Scientist: The target is 4a-hydroxytetrahydrobiopterin dehydratase from Paenibacillus: MQFMEEELREQVSKLEGWKLEQDTLVRKYMFNEYMKGIAFVDEVAAISEAFEHHPHITVDYKTVFLRLSAAEEEGLTALDIRQAHEFNEAFEKNR

The starting binder is an antibody Fv: VH: QVQLVQSGAEVKKPGASVKVSCKAFGYTFTTHSIHWVRQAPGQGLEWVGWILPLGGVTRYAQKFQGRVTMTRDTSISTAYMELSRLRSDDTAVYYCARMIEVDVPKEKDYWGQGTMVTVSS VL: DIQMTQSPSSVSASVGDRVTIACQASQSVIPFLNWYQQRPGKAPQLLIYKASSLYSGVPSRFSGSGSGTDFTLTINSLQPEDFATYYCQQLLKGPTTFGGGTKLEIK

Predicted starting complex, target first:
């Protein structure tokens, strides 16, 4: 089941730090220590395995970029929103 | 077949701690979260927290923060919930569950049989 | 935390009746809304997930609907085995939360 367009926009507007670029949710996370960013990535990986939905992860020193893109035929889904909330919680835990 | 089997009933005094186990069968333990939910006699369902066995990531309900610890031992496919500084209103049946959390067809919902924890003076 | 409010807290009905149970969230949770049935002495059993999807093995007399913050579970043509307590649950974000429950009793 996919979001109605209005509901998708509302849910995205409530995702702290995330932006919608076409059908891709993106966020930049900045850390004071490189190893905090690595710990965050480990937690992101665990969450992604449990949800069977994996973001594109880029680590640039103390900055981590996450991109969640839907499969072409499905568009952004409720799962993307749910995961982005969990990634934000992981950030708060490891920052 | 997937099954969650919990440890047996416990009777505790106020101020003690209890540790409930939940052993998973029939699937790769690290692929799904385990939720803990309790239910006091005659009351509704109350979420306590969850753990992702891969990596040991935990989340706790605010009410239990500071009193609950969730752990796991992946070598024996077992999750644990420990609740400390018990009081009489912690008397409840404690369930572990593998819930549907993703928009994936054929995902299944499984609950343990429940563990009665009685806290009495 | 997202608060979930169910109404009514109890309802009396007869076999064959149509029953509706309401659930309200403190903020939009669509579609992350589940419905559970719990019989006395048993673990909860999932009926509806993603607000309106019928769980495997659940009779078609059960249906879920709703949008935004307001959700409804409907039981058409109530059967003897349907007398139980029903809970809604949000799973949009942690902590996931349950409604207070609705006890369905035989009239």
């Amino acid at each position: 089941m996919q979001f109605m367009e209005e509901e998708l926009r509302e849910q995205v507007s409530k995702l702290e730090g995330w932006k919608l670029e076409q059908d891709t949710l993106v966020r930049k996370y900045m850390f004071n220590e490189y190893m905090k960013g690595i710990a965050f990535v480990d937690e992101v990986a665990a969450i992604s395995e449990a949800f069977e939905h994996h973001p594109h992860i880029t680590v640039d020193y103390k900055t981590v970029f996450l991109r969640l893109s839907a499969a072409e035929e499905e568009g952004l889904t409720a799962l993307d929103i749910r995961q982005a909330h969990e990634f934000n919680e992981a950030f708060e835990k490891n920052r | 077949q997937v099954q969650l089997v919990q440890s047996g009933a416990e009777v505790k005094k106020p101020g003690a701690s209890v540790k409930v186990s939940c052993k998973a069968f029939g699937y790769t333990f690290t692929t799904h979260s385990i939720h803990w939910v309790r239910q006091a006699p005659g009351q509704g369902l109350e979420w306590v927290g969850w753990i992702l066995p891969l990596g040991g990531v935990t989340r706790y309900a605010q009410k239990f923060q500071g009193r609950v610890t969730m752990t796991r031992d992946t070598s024996i496919s077992t999750a644990y919930m420990e609740l400390s500084r018990l009081r009489s209103d912690d008397t409840a049946v404690y369930y572990c569950a593998r819930m549907i959390e993703v928009d994936v067809p054929k995902e299944k919902d499984y609950w343990g049989q429940g563990t009665m924890v009685t806290v009495s003076s | 935390d997202i608060q979930m409010t169910q109404s009514p807290s109890s309802v009396s009905a007869s076999v064959g009746d149509r029953v509706t149970i309401a659930c309200q969230a403190s903020q939009s949770v669509i579609p992350f809304l589940n419905w559970y049935q719990q019989r006395p002495g048993k673990a909860p059993q999932l009926l509806i997930y993603k607000a309106s999807s019928l769980y495997s093995g659940v009779p078609s007399r059960f249906s879920g609907s709703g949008s935004g913050t307001d959700f409804t579970l409907t039981i058409n043509s109530l059967q003897p085995e349907d007398f139980a307590t029903y809970y809604c649950q949000q799973l949009l974000k942690g902590p996931t939360t349950f409604g207070g429950g609705t006890k369905l009793e035989i009239k």

How does it sit?

Colleague: Mostly against helices. VH CDR-H2 lies along target E43 to A50 and reaches E86, while VH CDR-H3 and VL CDR-L1 and CDR-L3 converge around target R82. Numbering is sequential along each chain; binder residues carry VH or VL, and the rest are the target's. The structures and binding effects are a prediction model's presumably sensible guesses, not measurements.

Scientist: What happens with VH V102->S + VL T96->Y?

Colleague: The valine rests against F51 and L79, while the threonine has no steady partner. This mutant scores far above the start and becomes the incumbent. The serine only grazes L79, but the tyrosine hydrogen-bonds to R82 and E86. That bridge plausibly drives the gain, though neither mutation appears alone.

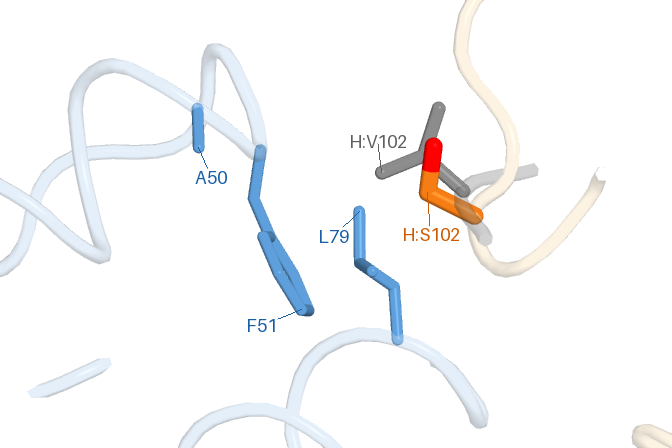
VH V102->S is shown with the old side chain gray, the new one orange, and target A50, F51 and L79 blue. These views use one predicted model apiece and draw its polar contacts as dashes; the text follows the consensus of the predictions, so the two can differ.

Scientist: And VL I30->N?

Colleague: The isoleucine, in CDR-L1, leans on E7. The mutation is predicted to impair binding and is dropped. Asparagine merely brushes F3, E7 and Q11, suggesting that a hydrophobic side chain fits this patch better.

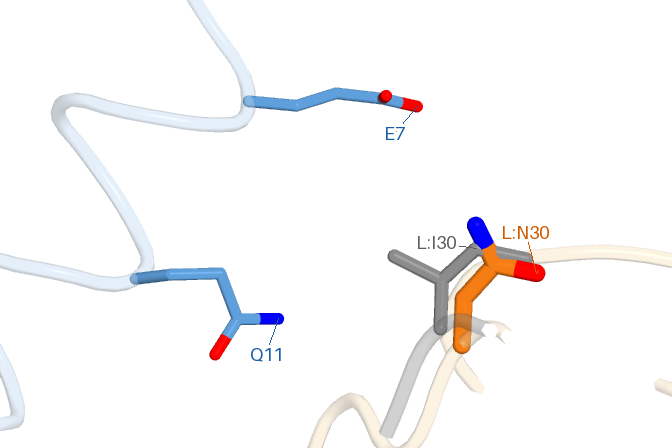
VL I30->N appears beside target E7 and Q11.

Scientist: What about VL L92->W?

Colleague: This CDR-L3 leucine lies against R82. The mutant scores far below the incumbent, so leucine stays. The model cannot place the mutant reliably, leaving crowding by the large ring as only a guess.

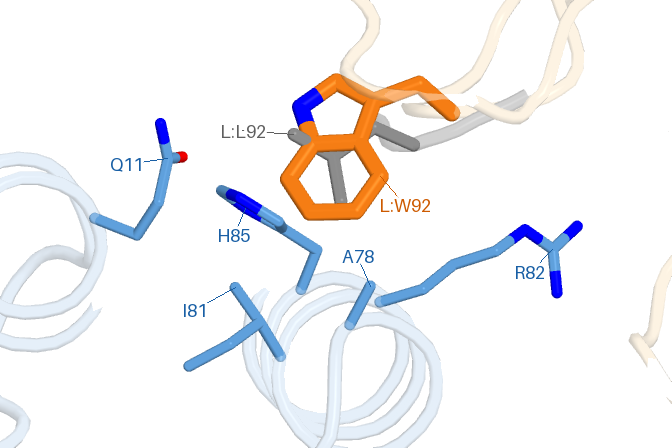
VL L92->W is drawn with target A78, I81, R82 and H85.

Scientist: How does VL F32->Y + VL L92->Y fare?

Colleague: The phenylalanine covers A78, L79 and R82, and the leucine also meets R82. By the model, this mutant is much less likely to bind, and neither mutation is kept. No dependable structure emerges. The hydroxyls or added bulk may fit poorly, but the blame cannot be divided.

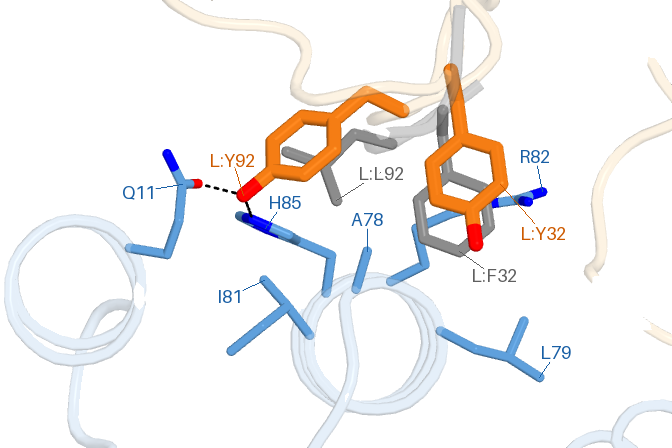
VL F32->Y + VL L92->Y is shown with target A78, L79, I81 and R82.

Scientist: What does VH D103->V do?

Colleague: The CDR-H3 aspartate hardly reaches L79. Replacing it is predicted to impair binding severely, so it remains. The mutant's placement is uncertain, and the contacts do not explain the loss. Perhaps aspartate supports the loop's shape.

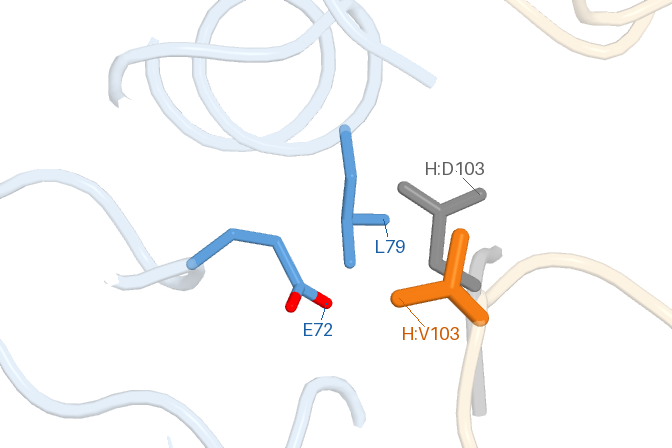
VH D103->V appears with target E72 and L79.

Scientist: And VL P31->D?

Colleague: The CDR-L1 proline sits against A78. This mutant scores above the incumbent and replaces it. Aspartate contacts M1, while VL I30 shifts from E7 to F3 and Q11. Removing proline may let the loop resettle, and a negative charge may suit the target's amino terminus.

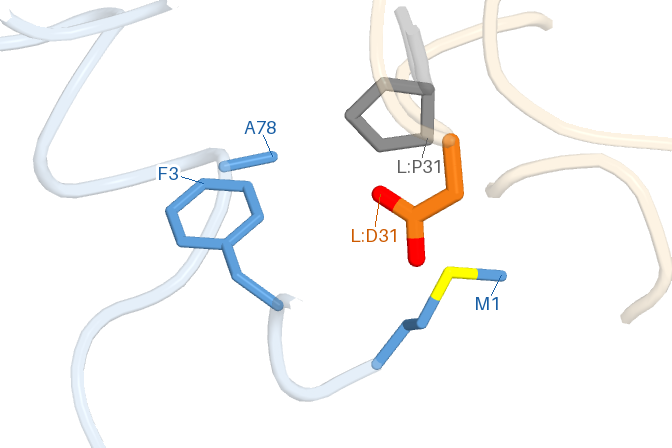
VL P31->D is drawn with target M1, F3 and A78.

Scientist: What about VH T31->G?

Colleague: The threonine, in CDR-H1, just skims A50. The mutant scores about level with the incumbent and is not adopted. Glycine grazes E49 and A50, and some CDR-H3 contacts disappear. This side chain seems to contribute little.

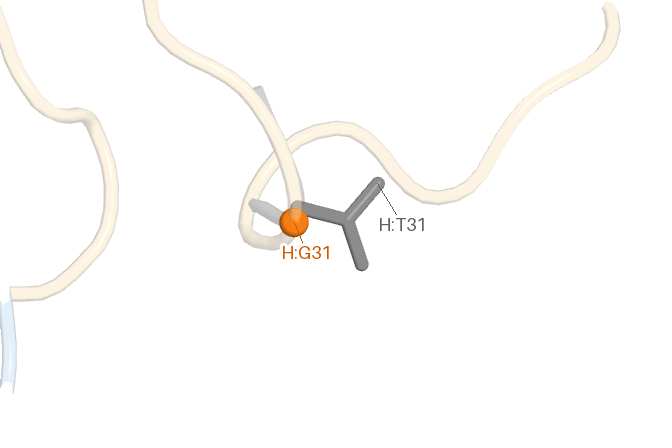
VH T31->G is shown with no target residue near enough to draw.

Scientist: How does VH V57->H compare?

Colleague: This CDR-H2 valine rests on E43. Histidine is predicted to improve binding and is carried forward. It keeps that contact and adds a hydrogen bond to D42, so a longer, polar side chain probably suits this acidic stretch.

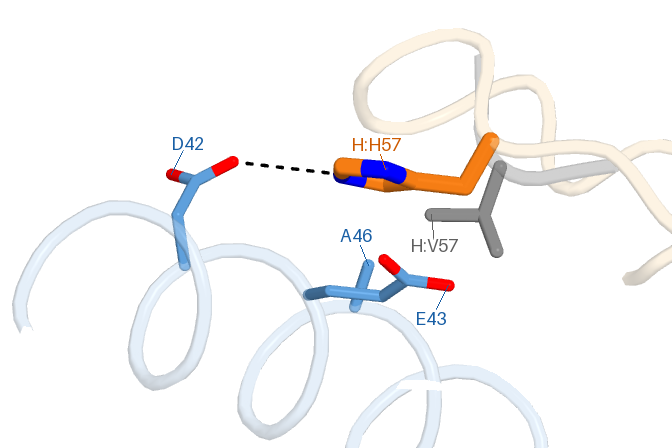
VH V57->H appears with target D42, E43 and A46.

Scientist: And VL D31->L?

Colleague: The aspartate touches M1. With leucine the design scores below the incumbent, which stands. Leucine also touches M1, but the salt bridge from VH E101 to R82 is lost. Contact with M1 apparently is not enough; charge or polarity may matter.

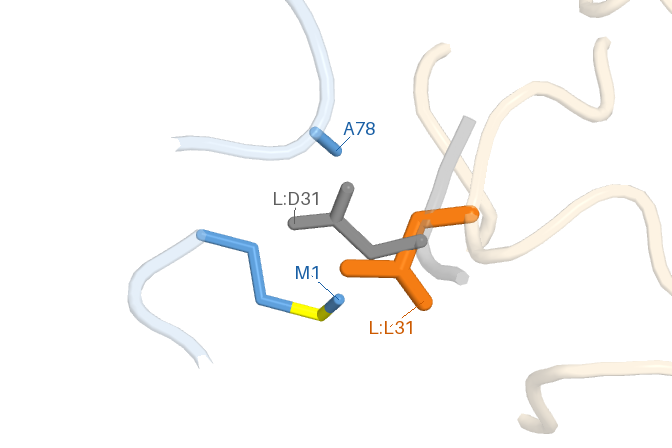
VL D31->L is drawn beside target M1 and A78.

Scientist: What happens with VH R59->I?

Colleague: The arginine forms salt bridges with E43 and E86, hydrogen-bonds to the E86 backbone and lies against E89, though near the like-charged K93. The model makes this mutant far less likely to bind, so arginine stays. Isoleucine retains only the E89 contact. Pairing with the acids presumably outweighs any repulsion from K93.

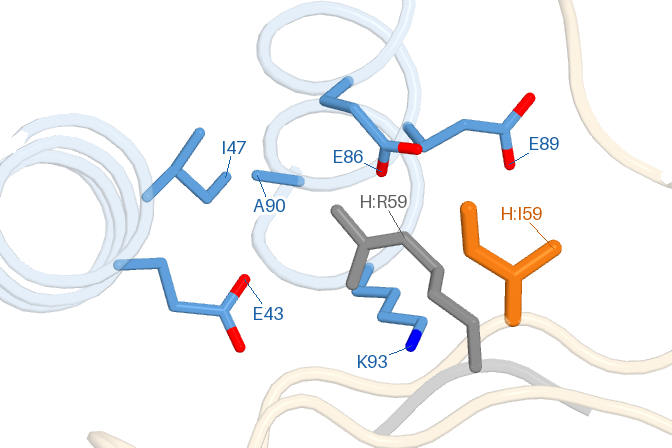
VH R59->I is shown with target E43, E86, E89 and K93.

Scientist: What about VH S33->I?

Colleague: The CDR-H1 serine scarcely meets A50. The mutant is more likely to bind, by the model, and becomes the incumbent. Isoleucine nestles against A50 and F51, probably filling hydrophobic space that serine leaves open. VH W50 also gains a hydrogen bond to E86, although VH H57 loses its bond to D42.

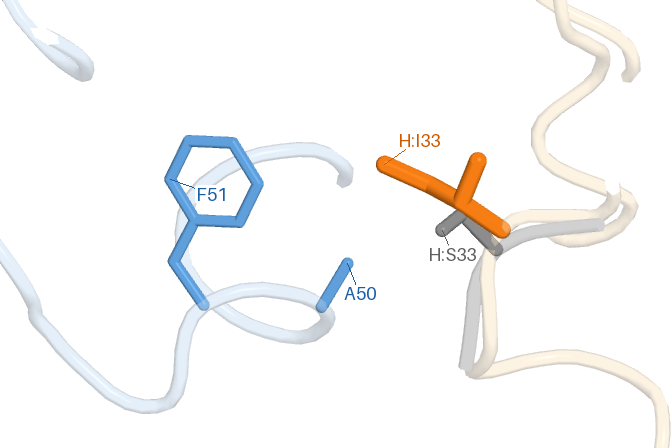
VH S33->I appears beside target A50 and F51.

Scientist: And VH W50->H?

Colleague: The tryptophan both presses against E86 and hydrogen-bonds to it. The swap is predicted to impair binding and is set aside. Histidine makes only glancing contact with E86, and VH L52 and VH L54 lose some packing. The smaller ring likely cannot span the gap.

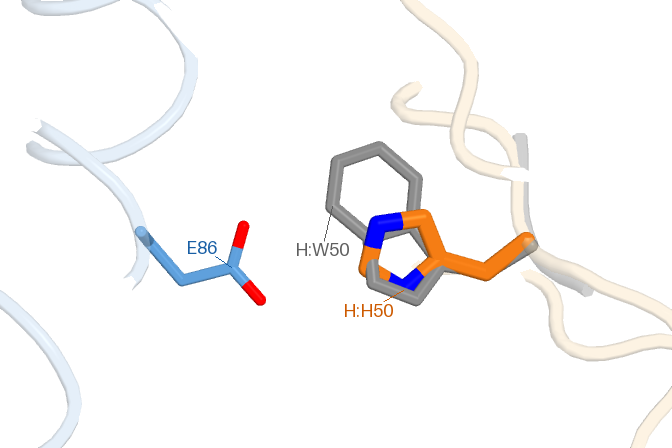
VH W50->H is drawn with target E86.

Scientist: How does VH L54->D + VH S102->N fare?

Colleague: The leucine contacts A46 and E49, and the serine contacts L79. The pair scores below the incumbent and is dropped. Asparagine keeps L79 and hydrogen-bonds to the F51 backbone, but aspartate only brushes A46. Losing packing and putting an acid near E49 could be the cost, though the two effects are not separated.

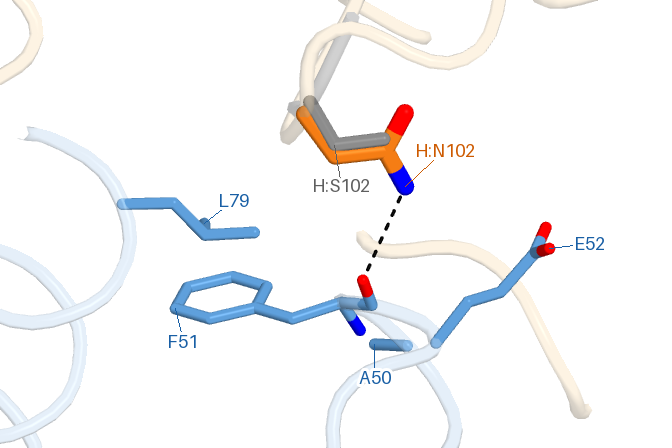
VH S102->N is shown with target A50, F51, E52 and L79.

Scientist: What about VL D31->G + VL L91->K?

Colleague: In the incumbent, the aspartate touches M1 and hydrogen-bonds to its backbone. The leucine lies against R82 and bonds to it through its own backbone. Together the mutations are predicted to impair binding, so neither is retained. Glycine has no lasting contact, while lysine keeps the backbone bond but brings positive charge near R82. Either could be responsible.

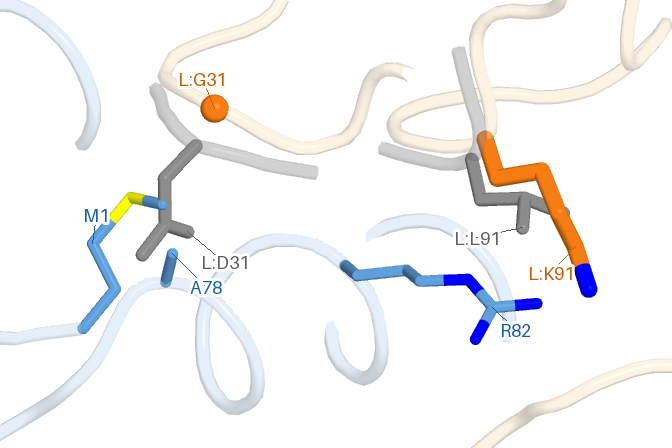
VL D31->G + VL L91->K appears with target M1, A78 and R82.

Scientist: What does VH K106->R do?

Colleague: This CDR-H3 lysine forms a salt bridge with E52. Predicted binding is essentially unchanged, and lysine stays. Arginine finds no steady partner, which suggests that the bridge is worth little.

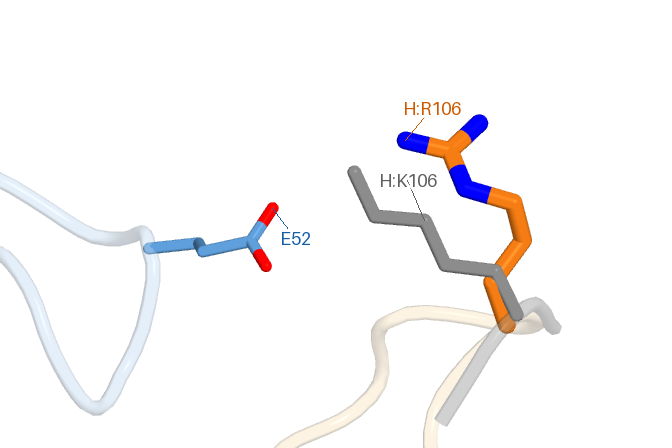
VH K106->R is drawn with target E52.

Scientist: And VL Y96->W?

Colleague: The tyrosine hydrogen-bonds to R82 and E86. This mutant scores far below the incumbent and is rejected. Tryptophan lies against both but bonds to neither, and VH W50 loses its hold on E86. The tyrosine hydroxyl probably matters, and the larger ring may disturb its neighbors.

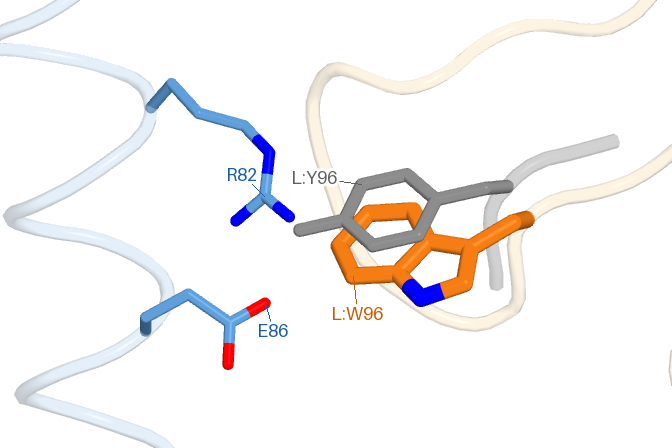
VL Y96->W is shown with target R82 and E86.

Scientist: Which design ranks highest overall?

Colleague: The one carrying VH S33->I + VH V57->H + VH V102->S + VL P31->D + VL T96->Y. It scores far above the start, with a confidently predicted interface: VH: QVQLVQSGAEVKKPGASVKVSCKAFGYTFTTHIIHWVRQAPGQGLEWVGWILPLGGHTRYAQKFQGRVTMTRDTSISTAYMELSRLRSDDTAVYYCARMIESDVPKEKDYWGQGTMVTVSS VL: DIQMTQSPSSVSASVGDRVTIACQASQSVIDFLNWYQQRPGKAPQLLIYKASSLYSGVPSRFSGSGSGTDFTLTINSLQPEDFATYYCQQLLKGPYTFGGGTKLEIK

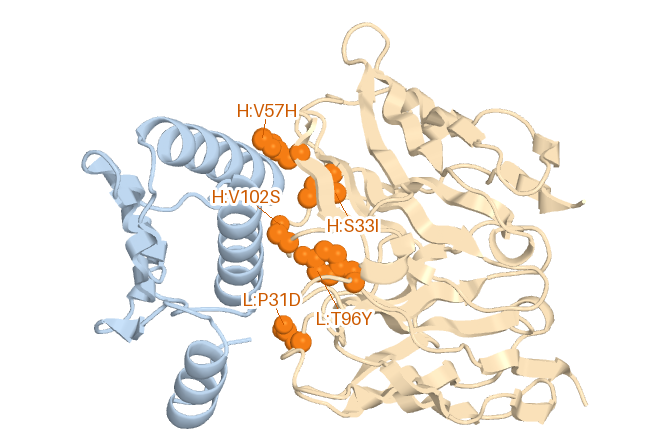
The whole final complex shows the target in pale blue, the binder in pale orange, and side chains differing from the start as orange spheres.

Scientist: So what does this target want from a binder?

Colleague: The predictions favor a polar network around target R82 and E86: tyrosine at VL 96 bonding to both, arginine at VH 59 pairing with E43 and E86, and tryptophan at VH 50 reaching E86. Around it they favor hydrophobic packing from isoleucines at VH 33 and VL 30, leucine at VL 92, and probably VL F32 and VH L54. At the edges, histidine at VH 57 suits the acidic helix, and aspartate at VL 31 suits the amino terminus.

They disfavor large aromatics at VL 92, tryptophan at VL 96, and trading the charge at VH 59 or VH 103 for a branched hydrophobic side chain. Less certainly, since the evidence comes from paired mutations, they argue against an acid near target E49 or a positive charge beside target R82.